The target was the glycine cleavage system H protein of Spirochaetae bacterium HGW-Spirochaetae-5.

Target sequence: MKVPEDLLYTVDHEWIRIGSDNHCECGITDHAQHSLGDIVFVEFVANIVHTVVAQRDPVVIIESPKAASDVYSPVKGTVTTVNRVVEDTPEIINKDPYGDGWLFKIEIADKKQLDSLMKPEEYLKLIKDGK

Starting minibinder sequence: QPPFISDDLTRAQTERRTLIRRALWLYAQAELARGPSGDERRNYERLARRFRYYYEGYRDHLQ

This is the structural model for those sequences.
């Protein structure tokens, strides 16, 4: 179970990568894609690009034959891009959840909200406890 | 309407997504027909309801 050291995490198994100039990338963890199984469907909230979302607002639906998950934004911000490639090829999320399997990009104004997110060691403890 | 229908999809993409949601709905119904119990039954009942809801939304959007 991979938990990269350069990301922050949520209790809902989302990750965020902090980029330059408050441009961030978000997706689901390796643990989450294992729990979902073979992902066959990805859909983004209609008209989400260039809108402001709050922390924990739904942004993406991911579905498999055995499970379904709403994916929430880890942060308040403006969604700038969604990954159209995974819409057509959802299995990329199973193969590379932290790389090509990214889901959306978000621009944040207030970095203080990152203080509420889980560090890799805290997230690793969460998934080892069976959550 | 379901909250996740994208306005920027082509008609062909929307049709494909409708078929995927229908297939997921049918899979969940097939699993229920096997007679699962407990948490497994509740899981597939929830999935069937969800996949049907989104399938009908896409189908109605195409019309």
């Amino acid at each position: 179970m991979k938990v990269p050291e350069d990301l922050l995490y949520t209790v809902d198994h989302e990750w965020i990568r902090i980029g330059s100039d408050n441009h961030c990338e978000c997706g689901i963890t390796d643990h989450a894609q294992h729990s979902l199984g073979d992902i066959v469907f990805v859909e983004f909230v209609a008209n989400i690009v260039h809108t402001v979302v709050a922390q924990r607002d739904p942004v993406v639906i991911i579905e498999s034959p055995k499970a379904a998950s709403d994916v929430y934004s880890p942060v308040k911000g403006t969604v700038t891009t969604v990954n159209r490639v995974v819409e057509d090829t959802p299995e990329i999320i199973n193969k590379d959840p932290y790389g090509d399997g990214w889901l959306f990009k978000i621009e944040i104004a207030d970095k203080k909200q990152l203080d509420s997110l889980m560090k890799p060691e805290e997230y690793l403890k969460l998934i080892k406890d069976g959550k | 309407q379901p909250p996740f229908i994208s306005d920027d999809l082509t008609r062909a993409q929307t049709e494909r997504r409708t078929l995927i949601r229908r297939a997921l709905w049918l899979y969940a119904q097939a699993e229920l027909a096997r007679g699962p119990s407990g948490d497994e039954r509740r899981n597939y009942e929830r999935l069937a309801r969800r996949f049907r809801y989104y399938y009908e939304g896409y189908r109605d959007h195409l019309q």

All structures and effects on binding described here were computed by a predictive model, and none was measured.

The first design, I5D/R17N/L47V, reduced predicted binding. In the parent, R17 of the binder's first helix lay against target F41 and formed a salt bridge with target E87, while L47 of the second helix rested on target K66 and A67. Asparagine lacks arginine's reach and charge, which may have mattered, but the model could not place the mutant reliably and the three effects could not be separated.

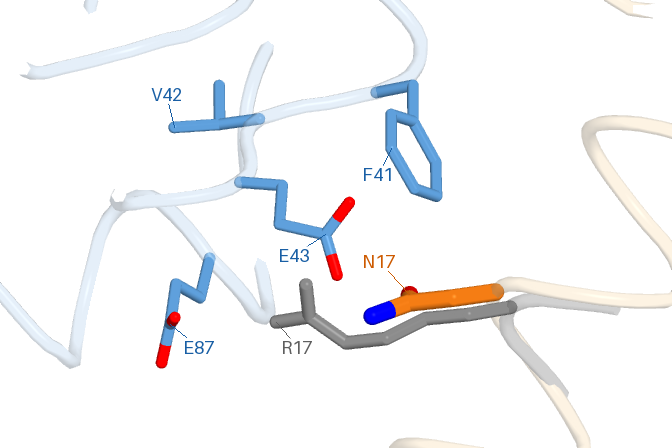
R17N overlaid on the parent's pose near target F41, E43 and E87, with the old side chain gray, the new one orange and target residues blue. These views use one predicted model apiece and draw its polar contacts as dashes; the text counts only contacts that most of the models share.

P3F/F4S/Q13V also underperformed in silico. Binder P3 and Q13 had only grazed the target, whereas the loop residue F4 had packed against target E43, F44, V45 and I61. Serine offers little nonpolar surface, but with no dependable pose the cause remained open.

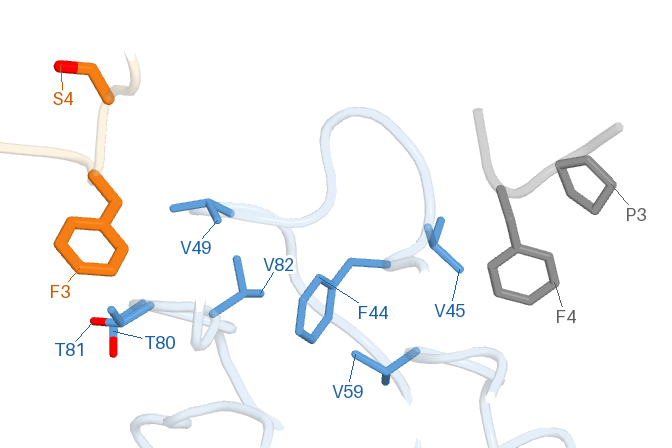
F4S and P3F overlaid on the parent's pose near target F44, V45 and V59.

S6V had a negative predicted effect. This binder loop residue had merely brushed target A46, and the mutant's placement was uncertain, so the contacts did not explain the result.

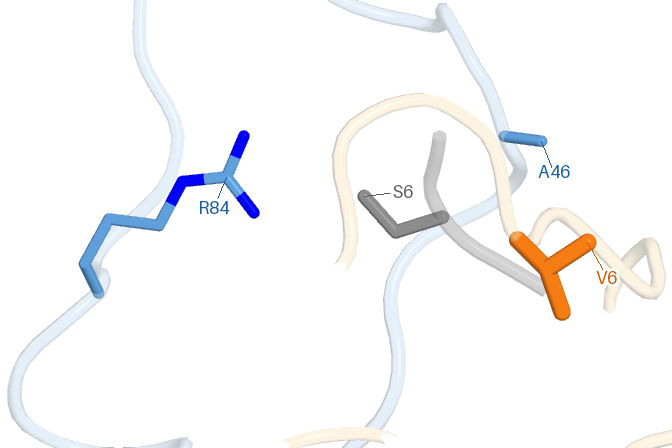
S6V overlaid on the parent's pose near target A46 and R84.

P3K/F4V/D8K was much less likely to bind, by the model. It shrank F4 and made the binder's N-terminal loop more positive at two positions that had contributed little contact. No reliable complex emerged to show which change was responsible.

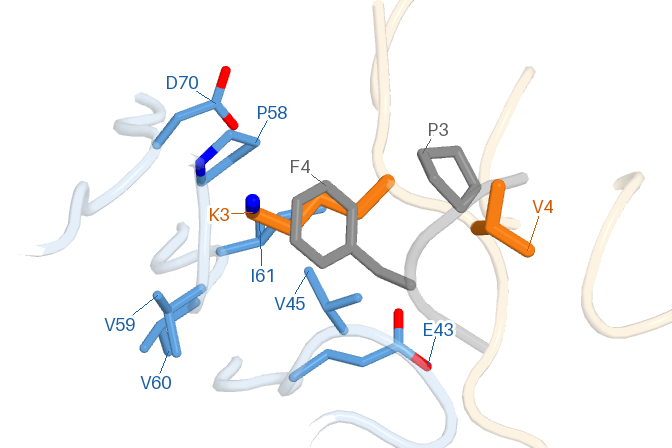
F4V and P3K overlaid on the parent's pose near target E43, V45 and I61.

With F4M, predicted binding was essentially unchanged, and the parent was kept. Methionine gave up the ring's packing and only skimmed target A46, while binder Y44 gained contact with target K66. The phenylalanine thus appeared replaceable, which cautioned against blaming the earlier losses on its removal alone.

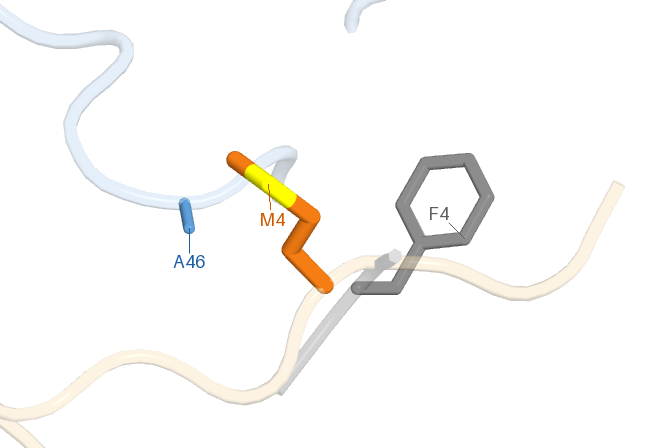
F4M near target A46, with the parent overlaid on the new pose.

R17L/L24I/R50L sharply reduced predicted binding. In the parent, binder L24 had touched target V40 and P65, and R50, on the second helix, had formed salt bridges with target E63 and D70. Replacing both R17 and R50 with leucine plausibly left acidic target residues without partners, although no trustworthy pose was available to check this.

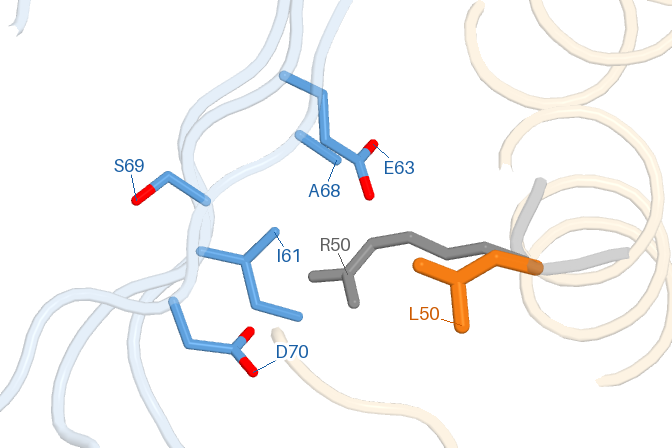
R50L overlaid on the parent's pose near target E63, A68 and D70.

The predicted effect of F4E/R17H/R21F was strongly negative. Binder R21, a helical turn from R17, had lain against target F41 and paired with E43 and E63. The design removed two positive charges and added a negative one near these glutamates. That may have been unfavorable, but the binding geometry was again unresolved.

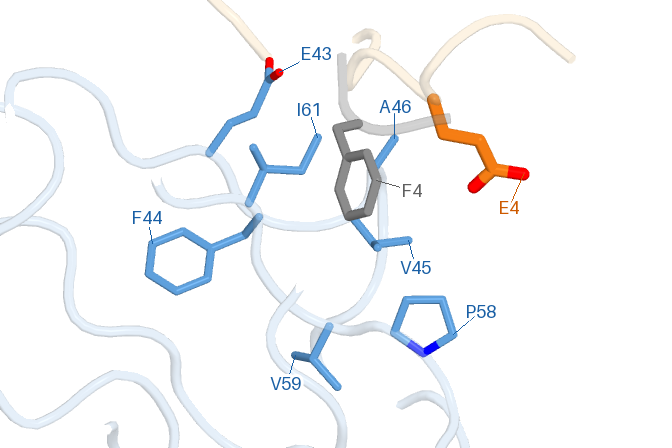
F4E overlaid on the parent's pose near target E43, F44 and I61.

L47A underperformed its parent in silico. Alanine is probably too short to cover target K66 and A67 as the leucine had. Although the mutant's pose was uncertain, this single change suggested a need for bulk, consistent with the earlier design containing L47V.

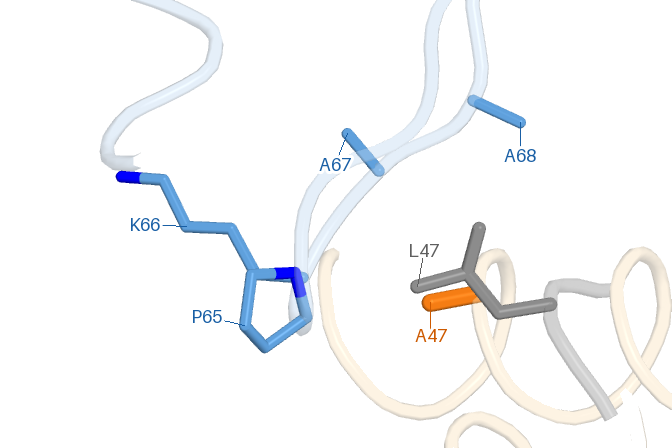
L47A near target K66, A67 and A68.

F51R greatly improved predicted binding and became the parent. On the binder's second helix, phenylalanine had simply leaned against target E63. Arginine formed a salt bridge with that glutamate and hydrogen bonded to the backbone of target S64 and P65. The gain probably arose because a charged hydrogen bond donor suited these oxygens better than a nonpolar ring. Nearby, binder L24 shifted toward target E63 and Y44 met target K66.

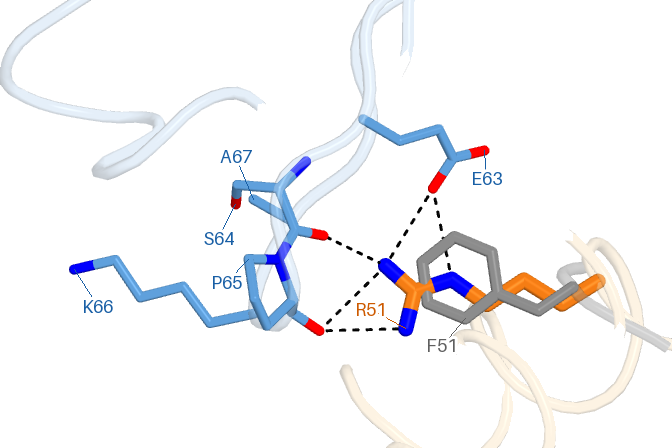
F51R near target E63, S64 and P65.

Y58M left predicted binding about level and was not retained. The tyrosine, late in the binder's second helix, had hydrogen bonded to target E43, whereas methionine made no stable contact. That bond seemed dispensable, though a new one between binder R17 and the backbone of target V42 may have compensated.

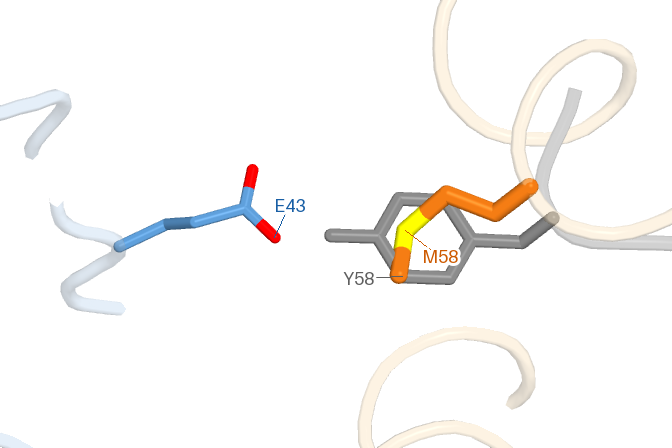
Y58M near target E43.

Y44W made the design less likely to bind, by the model. Both rings packed against target K66, but with tryptophan the neighboring binder residue N43 lost its hydrogen bond to the K66 backbone, and binder R17 lost contact with target E43. The larger ring may have disturbed the seating of the second helix.

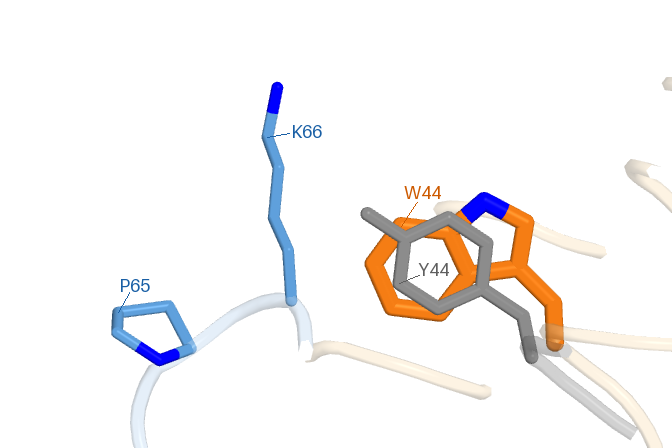
Y44W near target P65 and K66.

L19R/R21M/Y54R outperformed the parent by a wide margin in silico, and all three mutations were carried forward. Binder position 19 had no lasting target contact before or after. M21 preserved the packing on target F41 but surrendered the salt bridges to E43 and E63. On the second helix, R54 exchanged tyrosine's contact with target I61 for a salt bridge to E43, in effect taking over from R21. Elsewhere, binder R16 gained hydrogen bonds to the backbone of target E87 and D88, binder D7 gained one to target N47, and binder F4 lost most of its packing. The improvement could not be assigned to any one mutation.

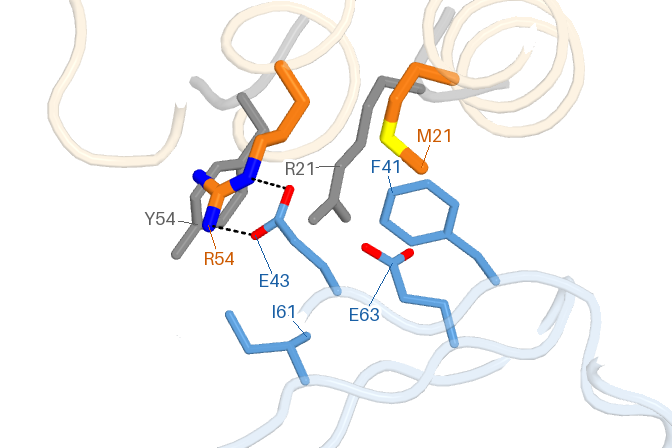
R21M and Y54R near target F41, E43 and E63.

R17P reduced predicted binding substantially. Proline still touched target F41 but could not form the salt bridge to E87, and the bond between binder D7 and target N47 also disappeared. Proline tends to distort helices, so backbone strain may have compounded the loss of charge common to every substitution tried here.

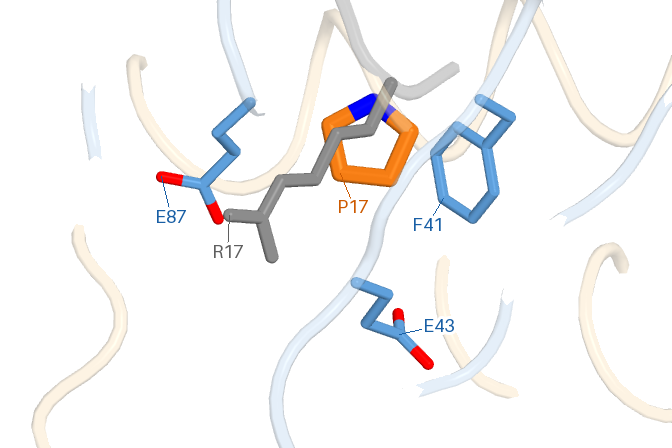
R17P near target F41, E43 and E87.

R54F had a large negative predicted effect. Phenylalanine returned to target I61, as the original tyrosine had, and the salt bridge to E43 was lost. Binder F4 regained its old packing, while D7 and R16 lost their bonds to target N47 and D88. This near reversal suggested that R54 had been an important part of the earlier gain, with charge pairing preferred to aromatic packing.

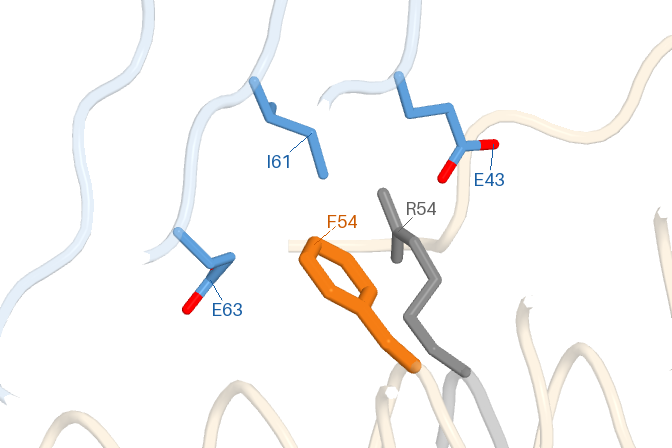
R54F near target E43, I61 and E63.

Y27F made no appreciable difference to predicted binding, and the parent stood. Either ring on the binder's first helix rested against target P65, implying that the hydroxyl contributed little.

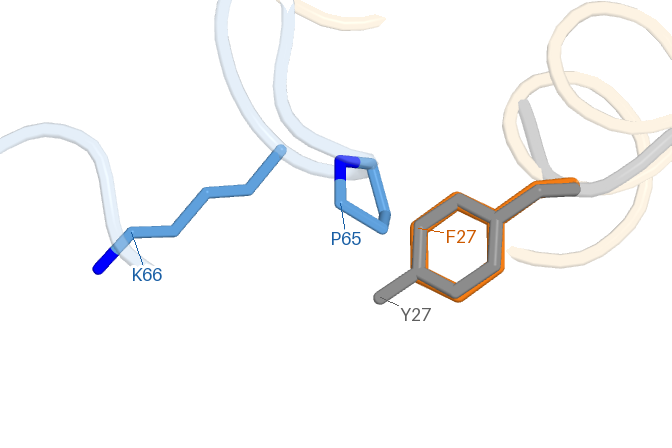
Y27F near target P65 and K66.

F4A/R16Y/R50K underperformed severely in silico. Binder position 4 was marginal before and after. Y16 lost the hydrogen bonds to the backbone of target E87 and D88, and K50 only grazed target I61 and E63, where arginine had packed and formed a salt bridge. Lysine kept the charge but lacked arginine's broad, flat bonding group. Either of these two losses could have driven the result.

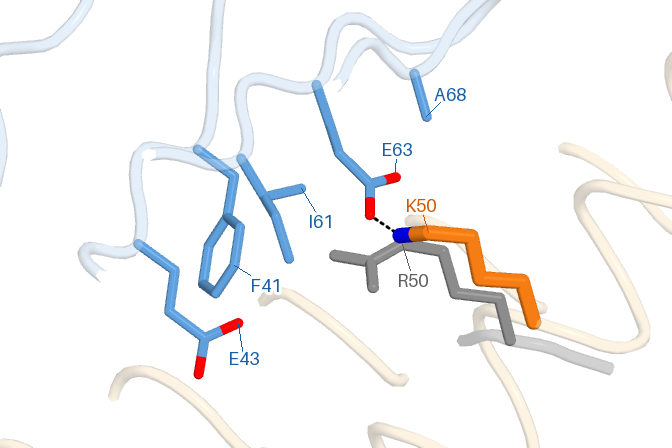
R50K near target I61, E63 and A68.

I5K/R16F/M21V was far less likely to bind, by the model. Binder K5 packed on target A46, but its loop neighbors S6 and D7 lost their contacts with target A46 and N47. Binder V21 still reached target F41, whereas F16, like Y16, made no persistent contact. The shared loss at position 16 pointed toward the arginine's importance, although it was never mutated alone.

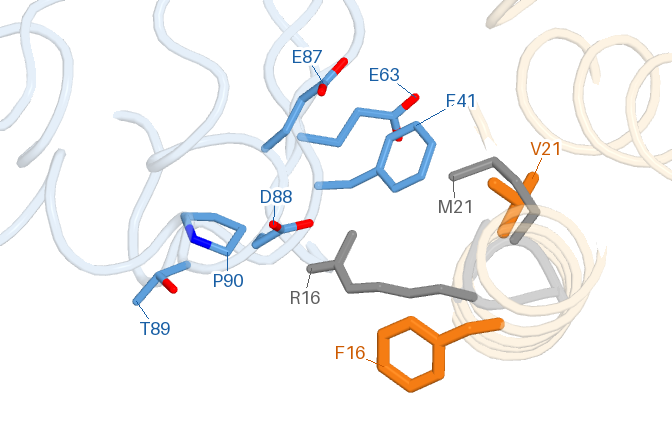
R16F and M21V near target F41, E87 and D88.

The best design overall combined F51R with L19R/R21M/Y54R. It had a confidently modelled interface and far better predicted binding than the starting minibinder.

Final sequence: QPPFISDDLTRAQTERRTRIMRALWLYAQAELARGPSGDERRNYERLARRRRYRYEGYRDHLQ

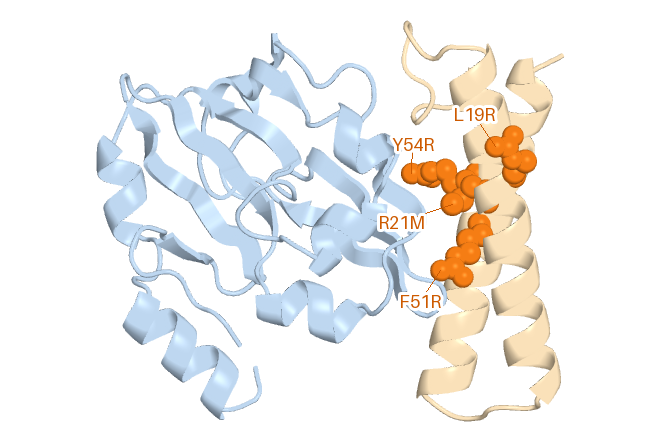
The final complex, with the target pale blue, the binder pale orange and side chains that differ from the start as orange spheres.

The predictions favored a binder that meets this target's acidic residues and exposed backbone with arginines. The clearest cases were binder R51, at target E63, S64 and P65, and R54, at target E43, where aromatic rings did much worse. R17 at target E87 was also favored, as were R16 at the E87 and D88 backbone and R50 at E63, though the last two were changed only alongside other mutations.

Around these, the preferred design laid nonpolar side chains on the target: I20 and M21 on F41, a ring at position 27 on P65, and Y44 and L47 on K66, whose backbone was bound by binder N43. Binder positions 4 and 58 each tolerated methionine. The predictions argued against removing the interface arginines at 16, 17, 50, 51 and 54, shortening L47, enlarging Y44 to tryptophan, placing valine at position 6 or introducing proline at position 17.